User: The target is a putative ester cyclase from Caulobacter.

Target sequence: MGTMMTAADPAFAPSDEAVVRAFIDQAWNKGDYRHLPSQLAPVVTLHFHGKDIPLRVEDMIGFVERFRNAFADFNWQVDEAVSQGGTVAMRTTFSGTMTGSFDGHPPNGKQMRVSFQLFAHVRDGRIQELWEEYDVAGMRRQLGLEP

Starting minibinder sequence: GLERAKNLAKAFGLDLDSPEAQKLYKVVEKAYEAAEDPDITDEEFIAMAREEAKEYAEYALEIAKKRGDKRFNAKQMAGLLYVFIIELYIIVKS

Predicted complex (target, then binder):
Amino acid sequence: MGTMMTAADPAFAPSDEAVVRAFIDQAWNKGDYRHLPSQLAPVVTLHFHGKDIPLRVEDMIGFVERFRNAFADFNWQVDEAVSQGGTVAMRTTFSGTMTGSFDGHPPNGKQMRVSFQLFAHVRDGRIQELWEEYDVAGMRRQLGLEP
Amino acid sequence: GLERAKNLAKAFGLDLDSPEAQKLYKVVEKAYEAAEDPDITDEEFIAMAREEAKEYAEYALEIAKKRGDKRFNAKQMAGLLYVFIIELYIIVKS
């Protein structure tokens, strides 16, 4: 009973789902990168379109800024989530209006709304691996970009 | 293409005719050539992307220092360029 009322109290540790939700909300939706060093492993493996891409914190910031710079109203909405045994699975939606440059294309005011699937492995309160899939070609078509 | 590289230079706040923009265009061109190589492995491409992004960011940092640009963030530029090169690879190989 005694020492469980300190920093080791399970009630103070965020759940694996809460870590991923905070990552999405703070960095992606708000542009607040201060918590990324504690939310991410030193190197996170991103599994995307059959590639295994190592990401450091600065690389993750690069991904976030790719979207936030292009879409001033960028929003990543978690639609459904389940969590078990260190795995967090989410059905999500990306949305935004292209008010800035994106992937070397100038702003054009077009809107995108794209379904985005995410699996995360979380250990010790840190994201270790991400599986991310979304329809890149579909998003580019919505924005009027070359294939 | 060159148009995407120019828009990337604009996103980095560069004069499109500057030496630093011209160097960026060459980095993007190298990335396209590597991505189109049917024999390149993911590991080789990723290593090249990391090295190119780091080298460019260090070069750009030295230029920023000479201009007194206190807002320049080399780590941020390296991350952005690395991700741009990786996304280019994914598009070309898809």

All structures and binding changes discussed here are computational predictions, not experimental observations. What does the binder mutation D42Q do?

Expert: This variant is predicted to bind worse, so the starting design remains the running best. Asp42, on binder helix 3, forms a salt bridge with the target's Lys51. Glutamine still rests against that lysine and adds a hydrogen bond to the backbone of target Asp52, but this apparently does not make up for the lost charge pair.

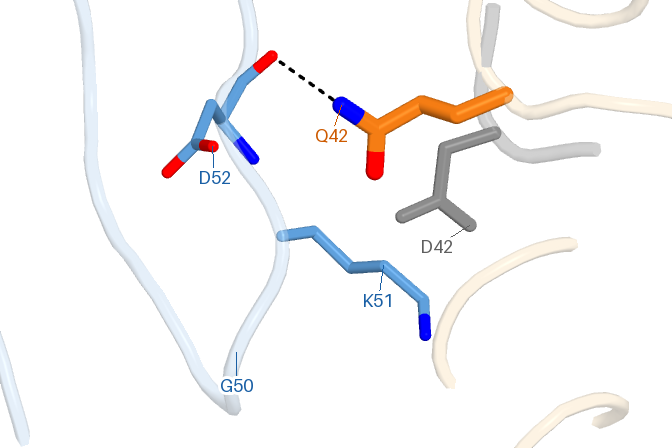
D42Q beside target Gly50, Lys51 and Asp52, with the old side chain in gray, the new one in orange and target residues in blue. Dashes in these pictures mark polar contacts in a single prediction; the description keeps to bonds found in a majority of the models.

User: What about K65E, further along helix 3?

Expert: Predicted binding is about the same, and the mutation is not kept. Neither lysine nor glutamate makes a consistent contact with the target here, which probably explains why reversing the charge matters so little.

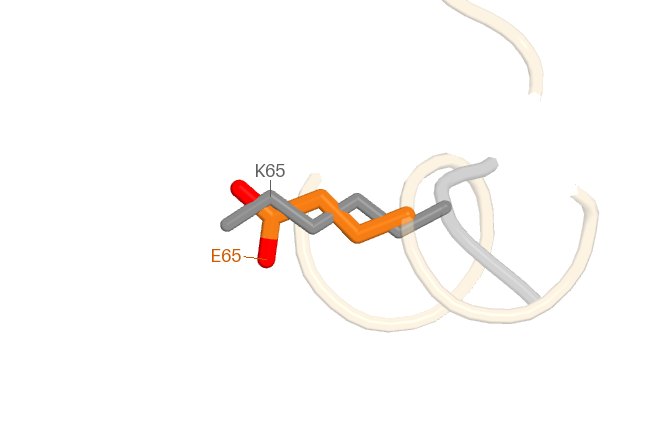
K65E, with no target residue near enough to be drawn.

User: How does Q76R fare?

Expert: It is predicted to bind better and becomes the running best. Gln76, on binder helix 4, hydrogen-bonds to Glu65 in a target helix. Arginine turns that into a salt bridge and lies against both Glu65 and the target's Tyr33. A long, positive side chain seems well suited to this acidic partner.

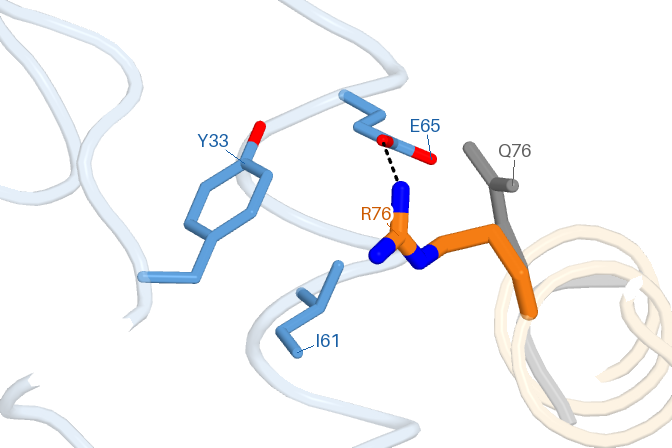
Q76R with target Tyr33, Ile61 and Glu65.

User: With Arg76 in place, what does R4F do?

Expert: The prediction is essentially unchanged, so Arg4 stays. From binder helix 1, it sits against target loop residues Gly104 and His105 and hydrogen-bonds to the histidine, but it also lies near the target's positive Arg140. Phenylalanine rests on Asp103 and Gly104 of that loop. Losing the hydrogen bond and relieving the repulsion may roughly cancel.

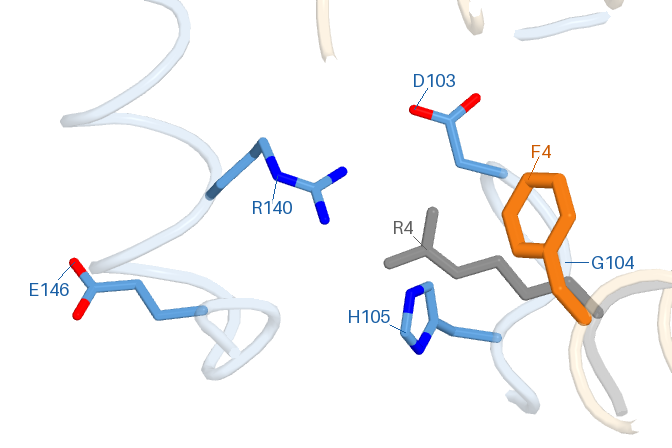
R4F near target Asp103, Gly104, His105 and Arg140.

User: And E3R, next door?

Expert: The variant is predicted to bind about as well as the running best and is set aside. Binder position 3 only grazes the target's Gly104 with either side chain, so there seems to be little to gain or lose.

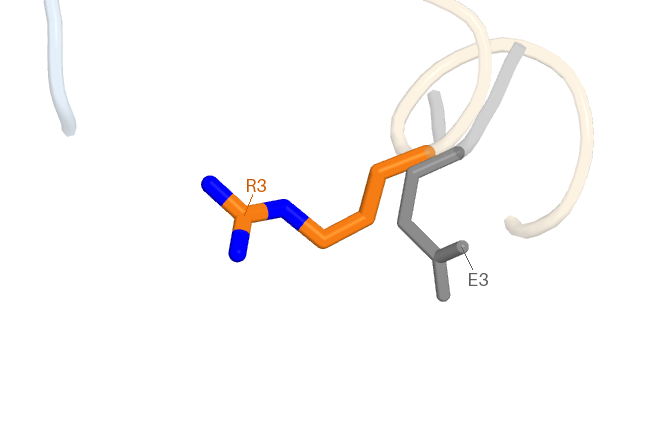
E3R, with no target residue within drawing distance.

User: What happens with G79N?

Expert: Binding is predicted to be far worse, and Gly79 stays. This helix 4 glycine lightly brushes Glu58, Asp59 and Gly62 on the target helix. The variant has no reliably modelled binding arrangement, so its contacts cannot be interpreted. One possibility is that the helices approach too closely here to admit a side chain.

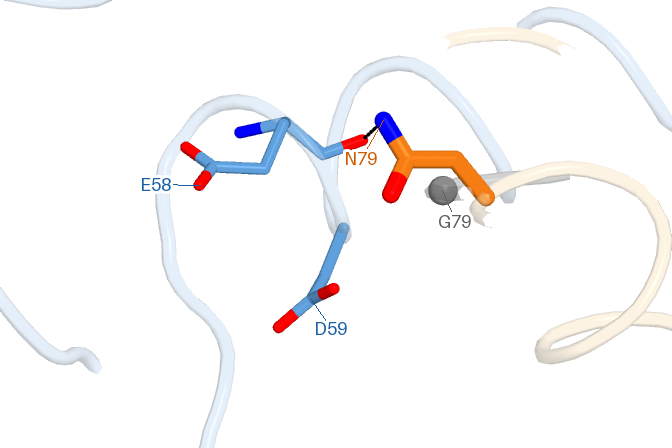
G79N alongside target Glu58 and Asp59.

User: What about G79K at the same position?

Expert: It too is predicted to bind far worse and is dropped. Lysine presses against the target's Gly62 and forms a salt bridge with its Glu65, while binder Arg4 loses its contacts with target Gly104 and His105. Making room for a side chain may shift the binder, at a cost that the new charge pair cannot repay.

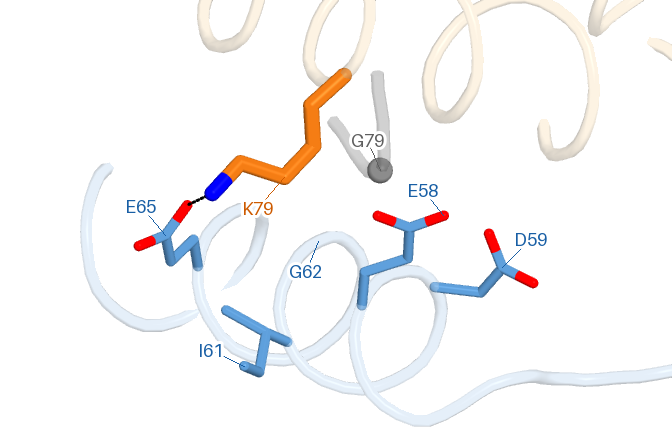
G79K with target Glu58, Asp59, Ile61, Gly62 and Glu65.

User: Does N7T change anything?

Expert: Predicted binding holds level, and the running best keeps Asn7. This helix 1 residue hydrogen-bonds to the backbone of target Gly104 and touches both that glycine and nearby Pro106. Threonine retains only the packing against Gly104, which suggests that the hydrogen bond adds little overall.

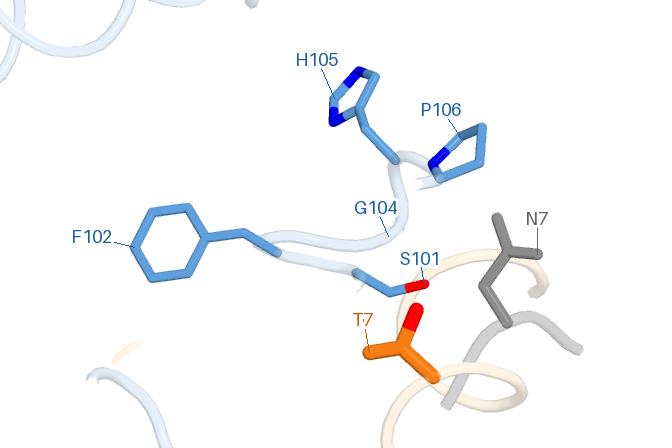
N7T beside target Ser101, Phe102, Gly104, His105 and Pro106.

User: How about I91E?

Expert: This variant is predicted to bind far better, making it the running best, with Glu91 joining Arg76. Ile91, near the end of binder helix 4, offers only a nonpolar surface to the target's Arg140. Glutamate forms a salt bridge with it instead. Giving that positive charge a partner is the likely source of the gain, which comes even though binder Arg4 loses its hydrogen bond to target His105.

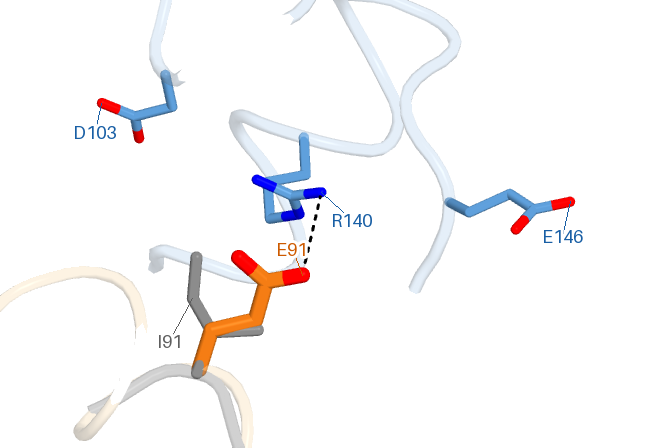
I91E with target Asp103, Arg140 and Glu146.

User: What does V83S do on that background?

Expert: It is predicted to bind about equally well, so Val83 stays. The valine, midway along helix 4, nestles against the target's Gly62 and Phe63. Serine keeps both contacts and hydrogen-bonds to the Gly62 backbone, while binder Ile86 also reaches Phe63. The position appears to accept a small side chain whether polar or not.

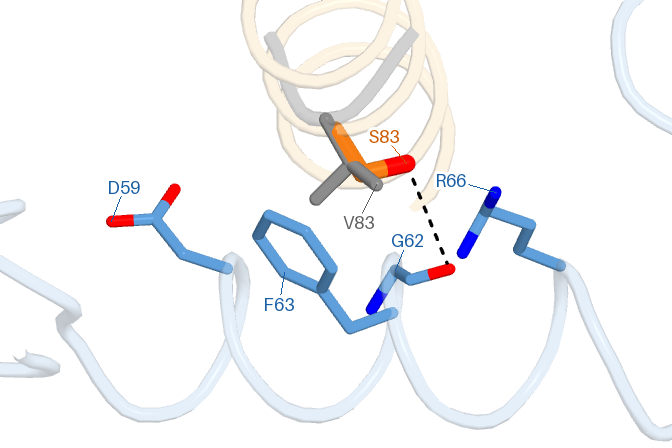
V83S facing target Asp59, Gly62, Phe63 and Arg66.

User: And E87W?

Expert: Better binding is predicted, and Trp87 is carried into the running best. Glu87, on helix 4, touches the target's Phe63 and forms a salt bridge with its Arg66, but also sits near the target's negative Asp103. Tryptophan gives up the salt bridge, stays against Phe63 and Arg66, and extends to target strand residues Leu46, Phe48 and Ile53. Covering this hydrophobic patch and removing the repulsion probably outweigh the lost charge pair.

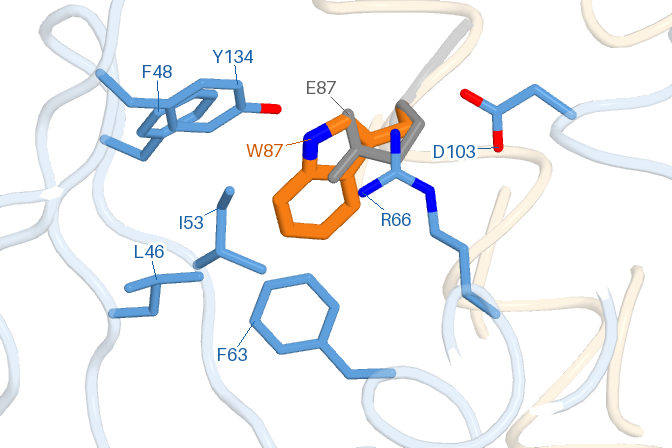
E87W among target Leu46, Phe48, Ile53, Phe63, Arg66 and Asp103.

User: What if that tryptophan becomes methionine, W87M?

Expert: There is no clear change in predicted binding, and Trp87 is retained. Methionine still contacts the target's Phe48, Phe63 and Arg66, though not Leu46 or Ile53; binder Tyr82 picks up the Ile53 contact. This suggests that an uncharged, hydrophobic side chain matters more here than the full reach of tryptophan.

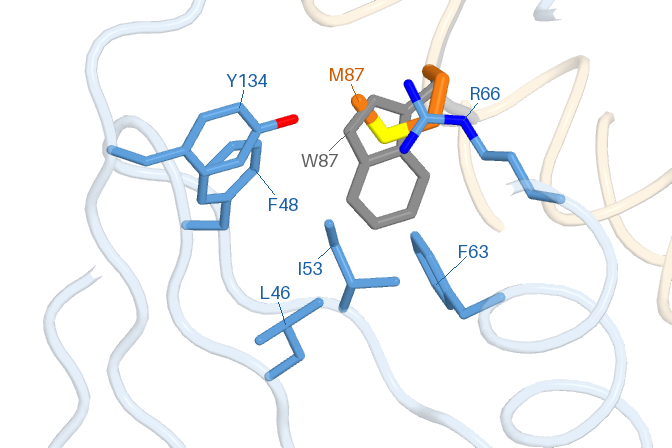
W87M among target Leu46, Phe48, Ile53, Phe63 and Arg66.

User: How does L80A compare with the running best?

Expert: The two are predicted to bind similarly, so Leu80 remains. This helix 4 leucine lies against the target's Gly62, which alanine hardly reaches. Nearby contacts shift both ways: binder Lys75 meets target Glu58, for instance, while binder Trp87 parts from target Ile53. The leucine's bulk seems dispensable.

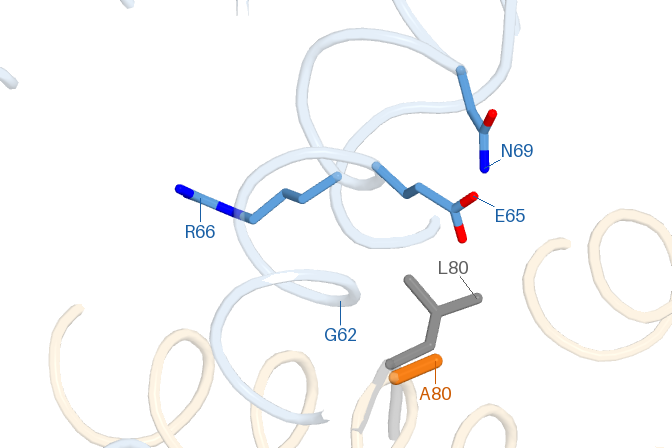
L80A with target Gly62, Glu65, Arg66 and Asn69.

User: What is the effect of Y82M?

Expert: The variant is predicted to bind far worse and is not kept. Tyr82 reaches from helix 4 to hydrogen-bond with the backbone of target Pro54, and it also leans on target Asp59. Methionine has no hydroxyl for that bond and only skims Asp59. Binder Trp87 also loses touch with target Leu46 and Ile53, so the tyrosine may help seat the neighbouring interface as well.

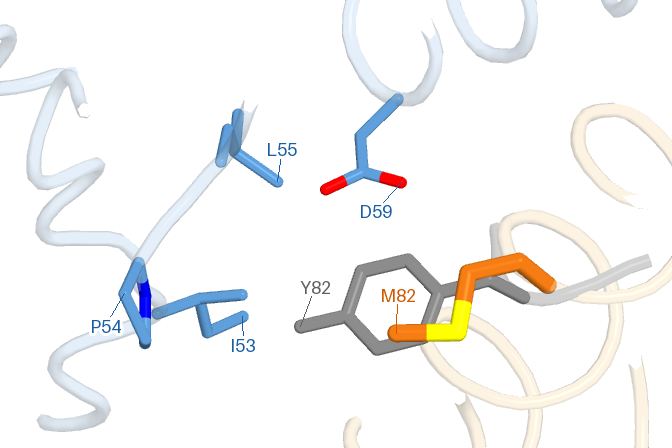
Y82M beside target Ile53, Pro54, Leu55 and Asp59.

User: What about F84K?

Expert: Predicted binding is worse, so Phe84 stays. Its ring, on helix 4, rests against Asp103 in the target loop. Lysine could in principle pair with that aspartate, but it forms no salt bridge and makes only glancing contact with Asp103 and the target's Arg66. Lost packing is a plausible cause, perhaps compounded by placing a positive charge near the arginine.

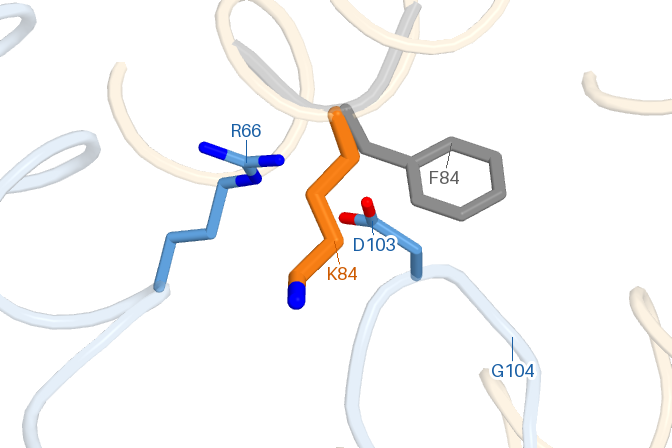
F84K near target Arg66, Asp103 and Gly104.

User: How does G79N fare now that Trp87 and Glu91 are present?

Expert: Once again it is predicted to bind far worse, and Gly79 is kept. Where glycine just brushes the target helix, asparagine hydrogen-bonds to the backbone of Glu58. Some contacts appear elsewhere, but binder Asn7, Ile46 and Leu80 lose their packing against target Gly104, Pro54 and Gly62, respectively. As with lysine, the added bulk seems to disturb how the binder sits.

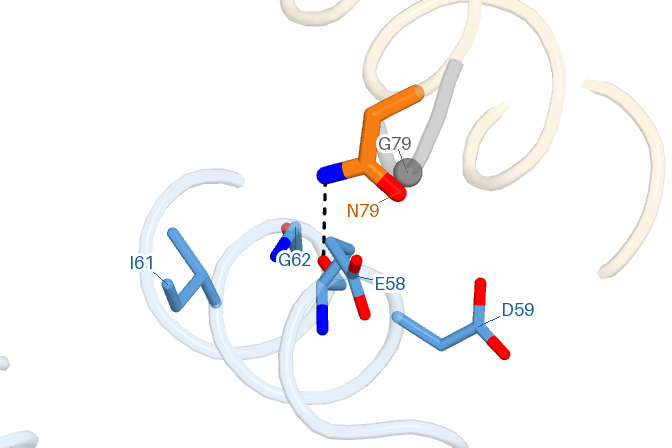
G79N with target Glu58, Asp59, Ile61 and Gly62.

User: Which design is best overall?

Expert: The variant carrying Q76R, E87W and I91E. It is predicted to bind far better than the starting design, and its interface is modelled with confidence.

Its sequence: GLERAKNLAKAFGLDLDSPEAQKLYKVVEKAYEAAEDPDITDEEFIAMAREEAKEYAEYALEIAKKRGDKRFNAKRMAGLLYVFIIWLYIEVKS

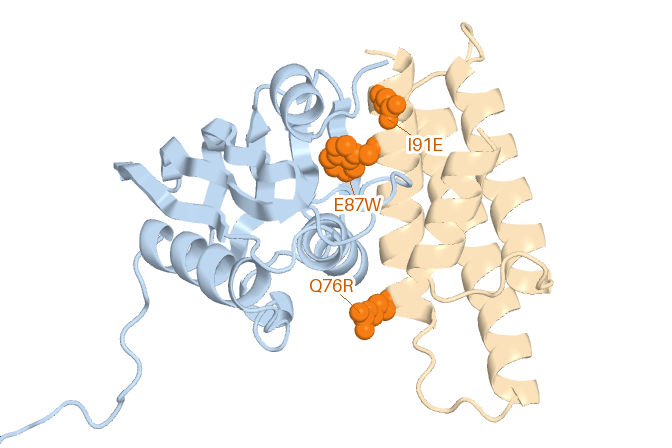
The whole final complex, with the target in pale blue, the binder in pale orange and side chains that differ from the start as orange spheres.

User: What does this target want from a binder?

Expert: The predictions favor an interface carried mainly by binder helix 4, with a hydrophobic centre and complementary charges on either side. That means a positive residue at 76 for target Glu65, a negative one at 91 for target Arg140, and tryptophan or methionine at 87 for the patch around target Phe48 and Phe63. They also favor keeping binder Tyr82 for its bond to the target's Pro54 backbone, Phe84 against target Asp103, and Asp42 on helix 3 paired with target Lys51.

Binder positions 3, 4, 7, 65, 80 and 83 tolerate the mutations tried, without a predicted gain. The changes to avoid are neutralizing Asp42, trading Phe84 for lysine and, above all, giving up Tyr82 or adding bulk at Gly79, where asparagine and lysine are both predicted to bind far worse even when they make a new polar contact.